The target was a cytoplasmic protein from Burkholderiales, or possibly one domain of it: MPKLNLIVHGSFLAALLALSGGAALAQDPTKVAPEIYKVTSDNQYARVLDIHLKPGAKSPMHSHPGYVAVALTPCKVRFSTPGGKSQEVEFKSGEASWRDSESHSVENLGTAECHVMNIEVKNATKEKKK

The starting antibody Fv, with VH and VL each numbered sequentially: VH: EVQLVQSGPELKKPGASVKVSCKASGYTFTSHSLNWVRQAPGQGLEWMGWIDTKLGQATYADDFKGRFVFSLDTSVSTAYLQISSLKAEDTAVYYCERWDDDSNWGQGTLVTVSS VL: DIQVTQSPSSLSASVGDRVTITCITSTDVHSKLNWYQQKPGKVPKLLISGARSLAPGVPSRFSGSGSGTDFTLTISSLQPEDVATYYCLQYFAVPITFGQGTKVEIK

Here is the predicted structure of the unmutated complex.
């Protein structure tokens, strides 16, 4: 996928912003689940997503670059990879953690809304954990 | 014990349809997606896609977008693969599969398409 | 789509030999790579998940290594029951893709 650098191309490719190049995201959460994942900031360094996942709800499979997740509420979730391997995780309110690039779906196993902010890092070059 | 039990072999003519079932037991059906894998005679494994058993949403590999449809009946913990407009090249064993720490495979369903 | 290339396509080795099979992906898969074993006439079986984690009940002579785009499955001492075709699979990006397989035989 070519870069969405539109310096010379103009308005035609406003839709191509969602098809950014480099380590392109295959299933952008803001496209596959716009009711759950909303952009609050997007610049050359980071994209910030405001996330509201209702009790018992599950996101479709989507992809992230490397990012920081900040739980604004306590959250009990099940992450599932492509093909179905799952992991149950609990986050405390205010807990921040780094997550490597991956594809997953997320199910809220709790009885309250899960509210999270993801800070996606552009130009992340960190090596994968062994 | 997790088990996936598939429907029996099918012999079909080109242009027909087939529906393969995969009945799951031994776990909460909606807790894991189910994968579909094809293996043509003498060939390797080919991931067709999966179905999210809670959302009912299917994801297909490019070669399987069209004539191949995944579906569910959660009341009987069963997933289905339907293939329409069968072609000779659809002759294969079709597996359903669930994985977590290990993987559990159905026994496979041979679909033979011949004139 | 991420291409997954295994080598060799087949090999023949003696009981007790060390066997290595490689899997190269067209892009970094962040260790989201599994190895499967399929014995003749049998259903596939997961050996290794996440590049290096041994699945339950898999003998310790099997191990996985590698990162990024280059991955290796090793059988430290080949046994007669290890005659099978071995597949790697990447699950980092959709669609999930298998390698072509490596047939292992006893000579």
């Amino acid at each position: 996928m070519p870069k969405l650098n539109l310096i010379v191309h103009g308005s035609f490719l406003a839709a191509l912003l969602a098809l950014s190049g480099g380590a392109a995201l295959a299933q952008d959460p803001t496209k596959v689940a716009p009711e759950i994942y909303k952009v609050t900031s997007d610049n050359q360094y980071a994209r910030v997503l405001d996330i509201h996942l209702k009790p018992g709800a599950k996101s479709p499979m989507h992809s992230h670059p490397g990012y920081v997740a900040v739980a604004l509420t306590p959250c009990k979730v099940r992450f599932s990879t492509p093909g179905g391997k799952s992991q149950e995780v609990e986050f405390k309110s205010g807990e921040a953690s780094w997550r490597d690039s991956e594809s997953h779906s997320v199910e809220n196993l709790g009885t309250a809304e899960c509210h999270v902010m993801n800070i996606e890092v552009k130009n992340a070059t960190k090596e994968k954990k062994k | 014990e997790v088990q996936l039990v598939q429907s029996g072999p099918e012999l079909k003519k080109p242009g027909a349809s087939v529906k393969v079932s995969c009945k799951a037991s031994g776990y909460t059906f909606t807790s894991h997606s189910l994968n579909w894998v094809r293996q043509a005679p003498g060939q390797g494994l080919e991931w067709m896609g999966w179905i999210d058993t809670k959302l009912g949403q299917a994801t297909y590999a490019d070669d399987f977008k069209g004539r191949f449809v995944f579906s569910l009946d959660t009341s009987v913990s069963t997933a289905y693969l339907q293939i329409s407009s069968l072609k000779a090249e659809d002759t294969a064993v079709y597996y359903c599969e669930r994985w977590d720490d290990d993987s559990n495979w159905g026994q496979g369903t041979l679909v033979t398409v011949s004139s | 789509d991420i291409q997954v290339t295994q080598s060799p396509s087949s090999l023949s080795a003696s009981v007790g030999d060390r066997v290595t099979i490689t899997c190269i992906t067209s892009t970094d898969v962040h260790s989201k790579l599994n190895w499967y074993q399929q014995k003749p006439g049998k259903v596939p079986k997961l050996l290794i998940s996440g590049a290096r984690s041994l699945a339950p009940g898999v003998p310790s002579r099997f191990s996985g290594s590698g990162s990024g785009t280059d991955f290796t499955l090793t059988i430290s001492s080949l046994q007669p029951e290890d005659v099978a075709t071995y597949y790697c699979l990447q699950y980092f990006a959709v669609p999930i893709t298998f390698g072509q397989g490596t047939k292992v035989e006893i000579k």

All structures and outcomes here were predicted by computation, and none was measured in an experiment.

## Mutant 1

The first mutant carried three VH substitutions: serine 33 to tyrosine, alanine 58 to threonine and tryptophan 99 to methionine. Ser33 and Ala58 had no stable contact with the target. Trp99, in CDR-H3, lay against target Gly83 and Lys85 and hydrogen-bonded to the Gly83 backbone.

This mutant scored far above the starting design and became the current lead. In a shifted pose, Tyr33 reached from CDR-H1 to target Lys58, Met61, Ser80 and Gly84, and hydrogen-bonded to Ser105. Met99 kept the tryptophan's neighbours without its hydrogen bond, while Thr58 made no lasting contact. New hydrogen bonds also joined VH Lys54 to the target Gly56 backbone and VL Ser49 to target Lys85. The tyrosine plausibly filled space that serine had left empty, although the three substitutions could not be credited separately.

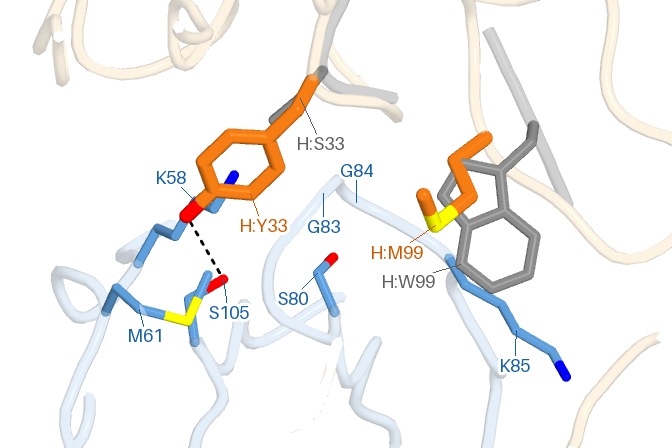
VH serine 33 to tyrosine and tryptophan 99 to methionine near target Met61, Gly83, Lys85 and Ser105, with the old binder laid onto the new pose, old side chains gray, new ones orange and target residues blue. Only one of the repeated predictions is pictured each time, with dashes for its possible hydrogen bonds; the text goes by what most predictions agree on, which may be fewer bonds.

## Mutant 2

Next came VH tyrosine 33 to arginine, at the ring that covered target Lys58, Met61, Ser80 and Gly84 and bonded to Ser105.

The result was far inferior by the score, and the complex could not be modelled reliably. Arginine probably lacked the broad aromatic face this site suited, and it would have brought positive charge near target Lys58.

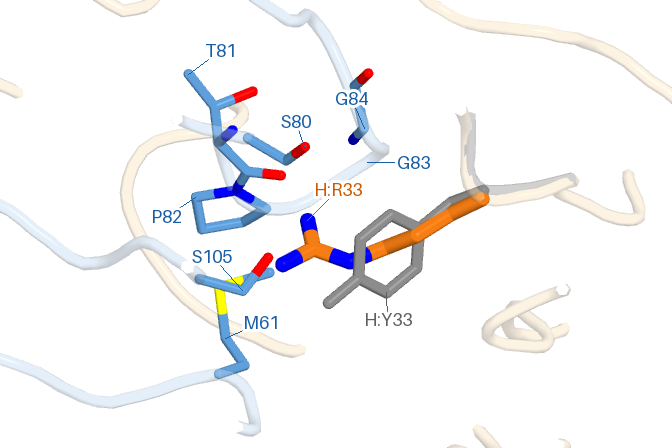
VH tyrosine 33 to arginine, laid onto the earlier pose, with target Met61, Ser80, Gly84 and Ser105.

## Mutant 3

In CDR-H2, VH aspartate 52 to tyrosine replaced the salt-bridge partner of target Lys58.

It scored far below the current lead, with no trustworthy pose. The loss of the charge pair was a likely cause, perhaps compounded by the bulk of the ring.

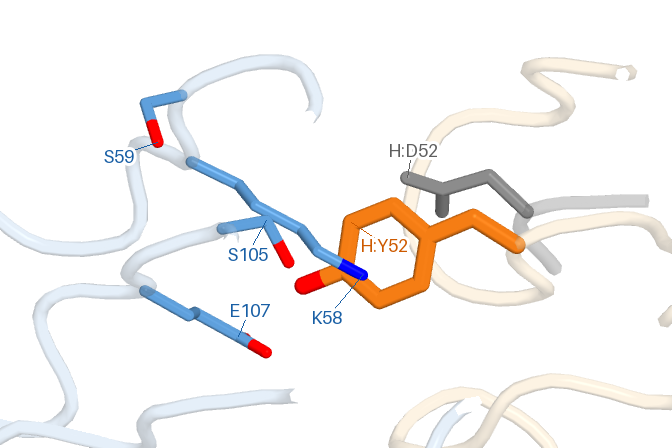
VH aspartate 52 to tyrosine, laid onto the earlier pose, near target Lys58 and Glu107.

## Mutant 4

VL isoleucine 96 to leucine moved a branch point in a CDR-L3 side chain that rested against target Pro82 and Gly83.

The leucine version was superior by the score and took over as the current lead. Leu96 touched only Pro82, and VL Val94 lost its own contact with that proline. Leucine may have fitted the loop more comfortably, but the contacts did not explain the gain.

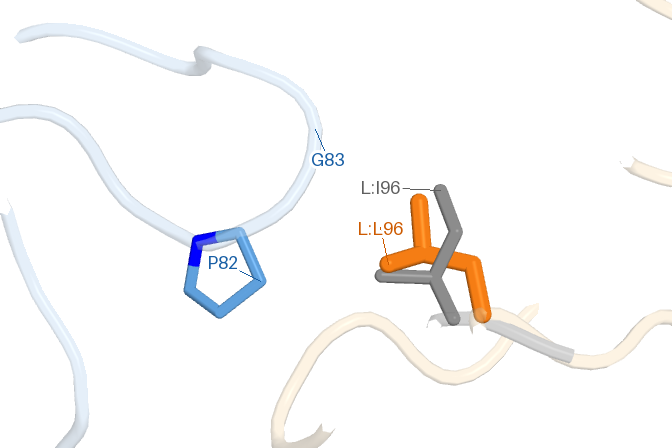
VL isoleucine 96 to leucine beside target Pro82 and Gly83.

## Mutant 5

This mutant combined VH tyrosine 33 to leucine, leucine 55 to threonine and methionine 99 to leucine. Tyr33 had contacted target Met61, Ser80, Gly84 and Ser105; Leu55 had met Lys58 and Pro60; and Met99 had met Gly83 and Lys85.

Together they scored far below the current lead, leaving the binding mode uncertain. Losing the tyrosine's ring and hydroxyl was a reasonable suspect, but either other substitution could have contributed.

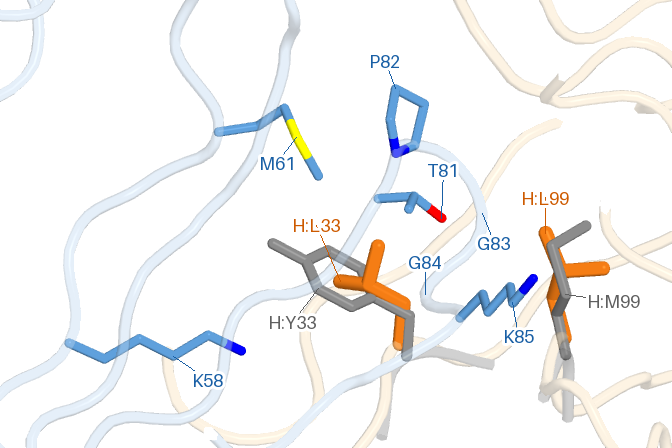
VH tyrosine 33 to leucine and methionine 99 to leucine, laid onto the earlier pose, with target Met61, Gly83 and Lys85.

## Mutant 6

In CDR-L1, VL histidine 30 to lysine altered a residue that only grazed target Asp100 and Ser101.

The score was essentially unchanged, and the current lead stayed. The pose moved, and Lys30 merely brushed Ser101. No salt bridge to Asp100 formed, so the added charge apparently had little to offer.

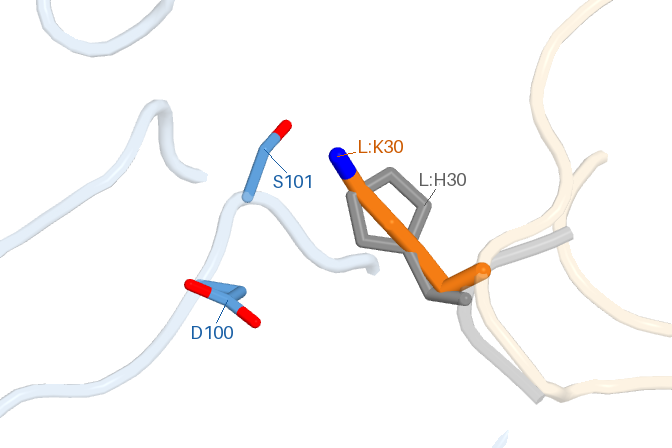
VL histidine 30 to lysine near target Asp100 and Ser101.

## Mutant 7

Three VL substitutions followed: serine 49 to tyrosine, tyrosine 91 to arginine and leucine 96 to phenylalanine. Framework Ser49 and CDR-L3 Tyr91 had both hydrogen-bonded to target Lys85. Tyr91 also lay against that lysine and Thr81, while Leu96 touched Pro82.

By the score, this mutant was far inferior, and it gave no dependable pose. Arginine may have repelled Lys85, or the new rings may have crowded the target loop; the combination left the cause open.

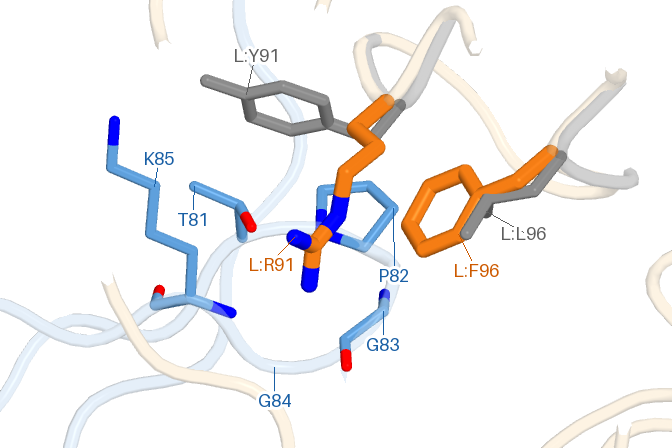
VL tyrosine 91 to arginine and leucine 96 to phenylalanine, laid onto the earlier pose, with target Thr81, Pro82 and Lys85.

## Mutant 8

VH leucine 55 to threonine was then tested alone, at the CDR-H2 residue lying across target Lys58 and Pro60.

It scored below the current lead. Thr55 kept Lys58 but lost Pro60, and the pose shifted. VH Tyr33 gained target Gly83, but VH Gln57 left Pro60, and the hydrogen bonds from VH His32 to target Ser86 and VH Lys54 to target Gly56 disappeared. Threonine was probably too short and polar to cover the proline. The milder setback suggested that this substitution did not fully account for mutant 5.

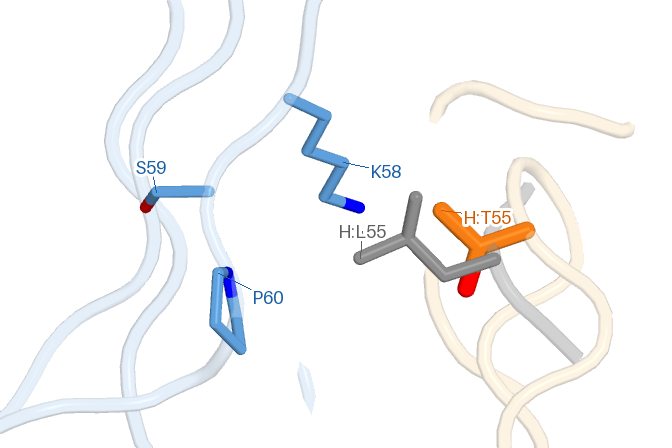
VH leucine 55 to threonine beside target Lys58 and Pro60.

## Mutant 9

Here VH aspartate 100 to tryptophan accompanied VL serine 31 to asparagine and VL phenylalanine 92 to alanine. Asp100 had skimmed target Lys85 and Ser86, Ser31 had no persistent contact, and Phe92 had leaned on target Ser101.

The trio scored far below the current lead and could not be placed with confidence. Removing the phenylalanine ring, or trading an acid near Lys85 for a bulky indole, might have been responsible, but neither was tested alone.

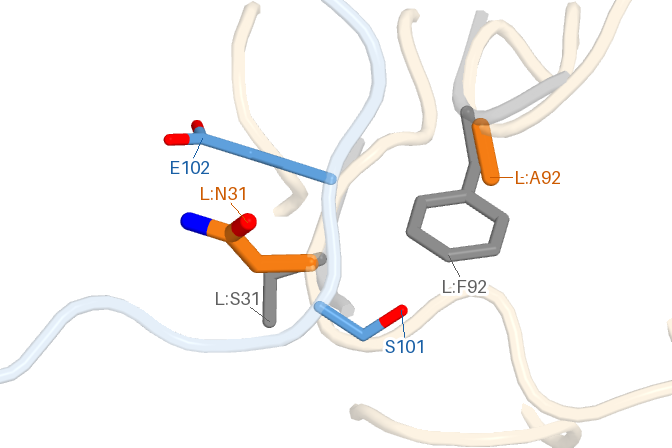
VL phenylalanine 92 to alanine and serine 31 to asparagine, laid onto the earlier pose, with target Ser101 and Glu102.

## Mutant 10

VH tryptophan 50 to leucine changed the CDR-H2 residue spanning target Met61, Pro82 and Gly83.

This proved far inferior by the score. Leu50 reached only Pro82. VH Asn35, Lys54 and Gln57 also lost contacts with target Gly83, Gly56 and Pro60, respectively. Fresh contacts from VH Tyr33 to Pro82 and VL Phe92 to target Glu102 did not compensate. The wide indole seemed necessary to bridge two target loops.

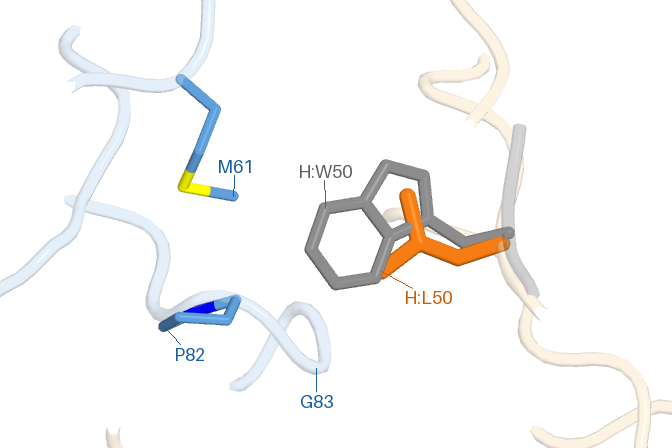
VH tryptophan 50 to leucine with target Met61, Pro82 and Gly83.

## Mutant 11

The substitutions here were all in VL: glycine 50 to glutamate, tyrosine 91 to phenylalanine and leucine 96 to isoleucine. Gly50 had been at the edge of contact with target Lys85, Tyr91 had touched Thr81 and hydrogen-bonded to Lys85, and Leu96 had met Pro82.

The mutant scored about level with the current lead, which was retained. In an altered pose, Glu50 formed a salt bridge with Lys85, and Phe91 kept the ring contacts without the hydrogen bond. Ile96 touched Pro82 and Gly83, and VL Val94 regained Pro82. The salt bridge may have offset the missing hydroxyl and the return to isoleucine.

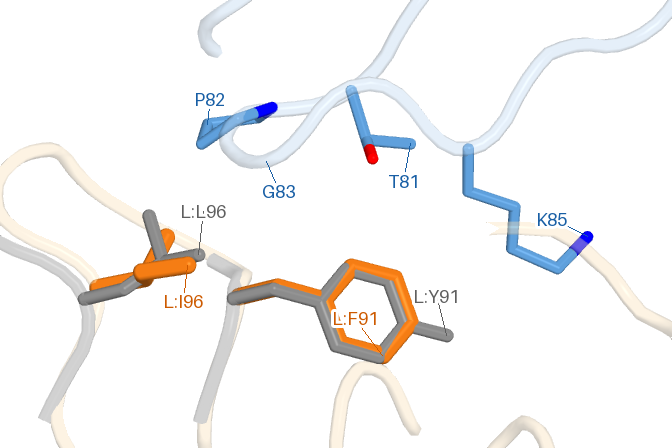
VL tyrosine 91 to phenylalanine and leucine 96 to isoleucine near target Thr81, Pro82 and Lys85, with the old binder laid onto the new pose.

## Mutant 12

VH aspartate 52 to glutamine put a neutral amide at the position that paired with target Lys58.

Glutamine scored far below aspartate and yielded no credible pose. Since both a polar amide and an aromatic ring had fared badly here, the negative charge probably mattered, though aspartate's short reach may also have counted.

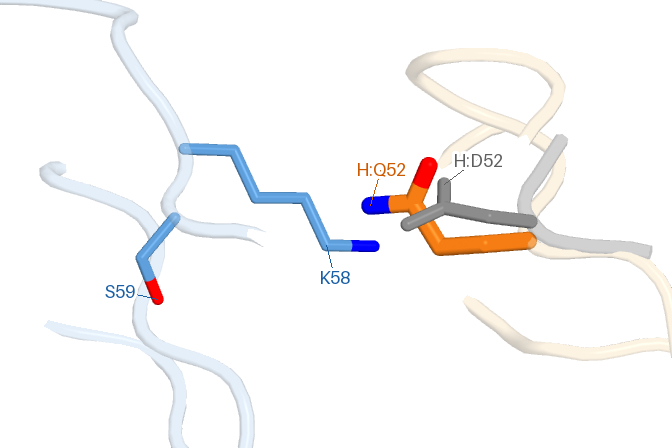
VH aspartate 52 to glutamine, laid onto the earlier pose, beside target Lys58 and Ser59.

## Mutant 13

VH tyrosine 33 to histidine substituted a smaller ring for the one contacting target Met61, Ser80 and Gly84 and bonding to Ser105.

The score marked it as far inferior, and its placement was unresolved. Aromatic character alone appeared insufficient: histidine probably could neither cover the same surface nor reach Ser105.

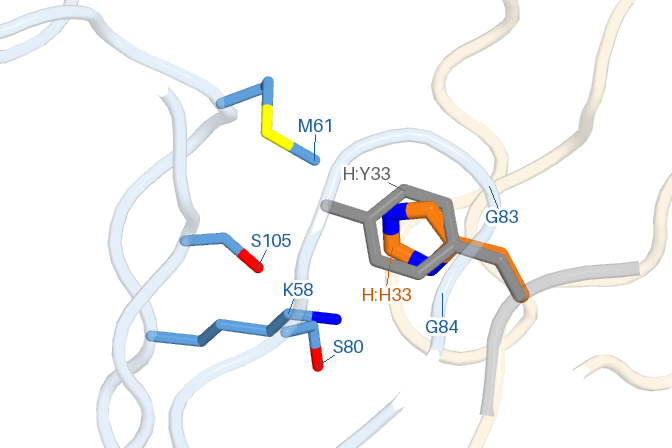
VH tyrosine 33 to histidine, laid onto the earlier pose, with target Met61, Ser80, Gly84 and Ser105.

## Mutant 14

VL proline 95 to alanine changed a CDR-L3 residue with no consistent target contact.

This mutant scored above the current lead and replaced it. Ala95 also stayed clear of the target, but neighbouring VL Val94 now touched target Met61. VH Gln57 gained a hydrogen bond to the Met61 backbone and VH Tyr33 reached Gly83, while VH Trp50 lost Pro82. Freeing the backbone from the proline ring may have let the loop settle differently.

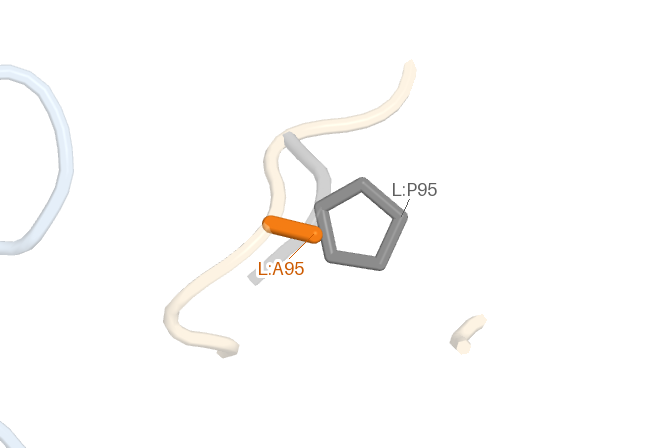
VL proline 95 to alanine, with no target residue close enough to be drawn.

## Mutant 15

VL histidine 30 to asparagine revisited the residue that lightly brushed target Asp100 and Ser101.

The score showed no real difference, so histidine was kept. Asn30 made only a glancing contact with Asp100. As with lysine, the position seemed too peripheral to matter much.

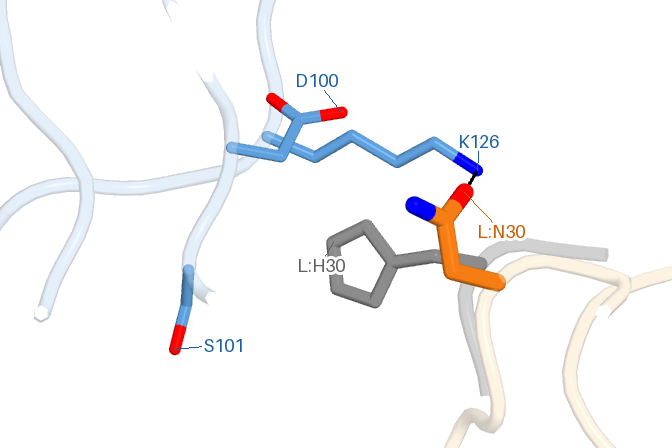
VL histidine 30 to asparagine near target Asp100, Ser101 and Lys126.

## The final design

The best design was mutant 14, which scored far above the start and had a confidently predicted interface. It carried VH serine 33 to tyrosine, alanine 58 to threonine and tryptophan 99 to methionine, with VL proline 95 to alanine and isoleucine 96 to leucine.

Its sequence was: VH: EVQLVQSGPELKKPGASVKVSCKASGYTFTSHYLNWVRQAPGQGLEWMGWIDTKLGQTTYADDFKGRFVFSLDTSVSTAYLQISSLKAEDTAVYYCERMDDDSNWGQGTLVTVSS VL: DIQVTQSPSSLSASVGDRVTITCITSTDVHSKLNWYQQKPGKVPKLLISGARSLAPGVPSRFSGSGSGTDFTLTISSLQPEDVATYYCLQYFAVALTFGQGTKVEIK

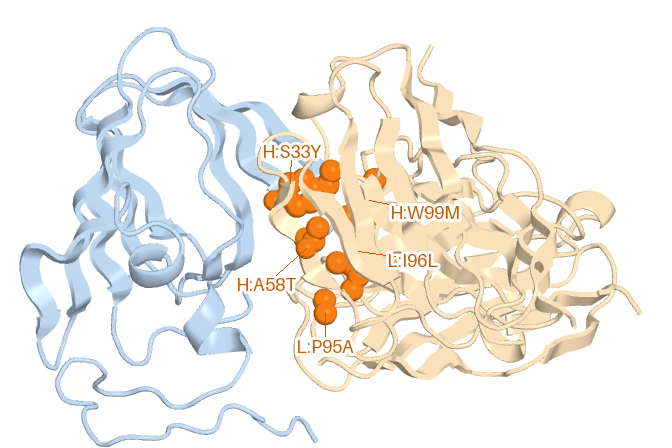
The whole final complex, with the target pale blue, the binder pale orange and side chains differing from the start as orange spheres.

## What the target wanted

The predictions favored large aromatics over target Met61 and the loop around Gly83: tryptophan at VH 50, and tyrosine at VH 33, which also bonded to Ser105. Target Lys58 called for aspartate at VH 52, with a hydrophobic leucine at VH 55 extending to Pro60. Salt bridges from VH Lys54 to target Glu107 and VH Asp101 to target Lys85 were also present, though never probed by substitution.

In VL, the models preferred leucine at 96 against target Pro82 and alanine over proline at 95, while position 30 was tolerant. Lys85 was best surrounded by hydrogen-bonding or acidic partners, although that evidence came from combined substitutions. The predictions argued against shrinking VH 33, 50 or 55, neutralizing VH 52 and, more tentatively, placing arginine near the target's lysines.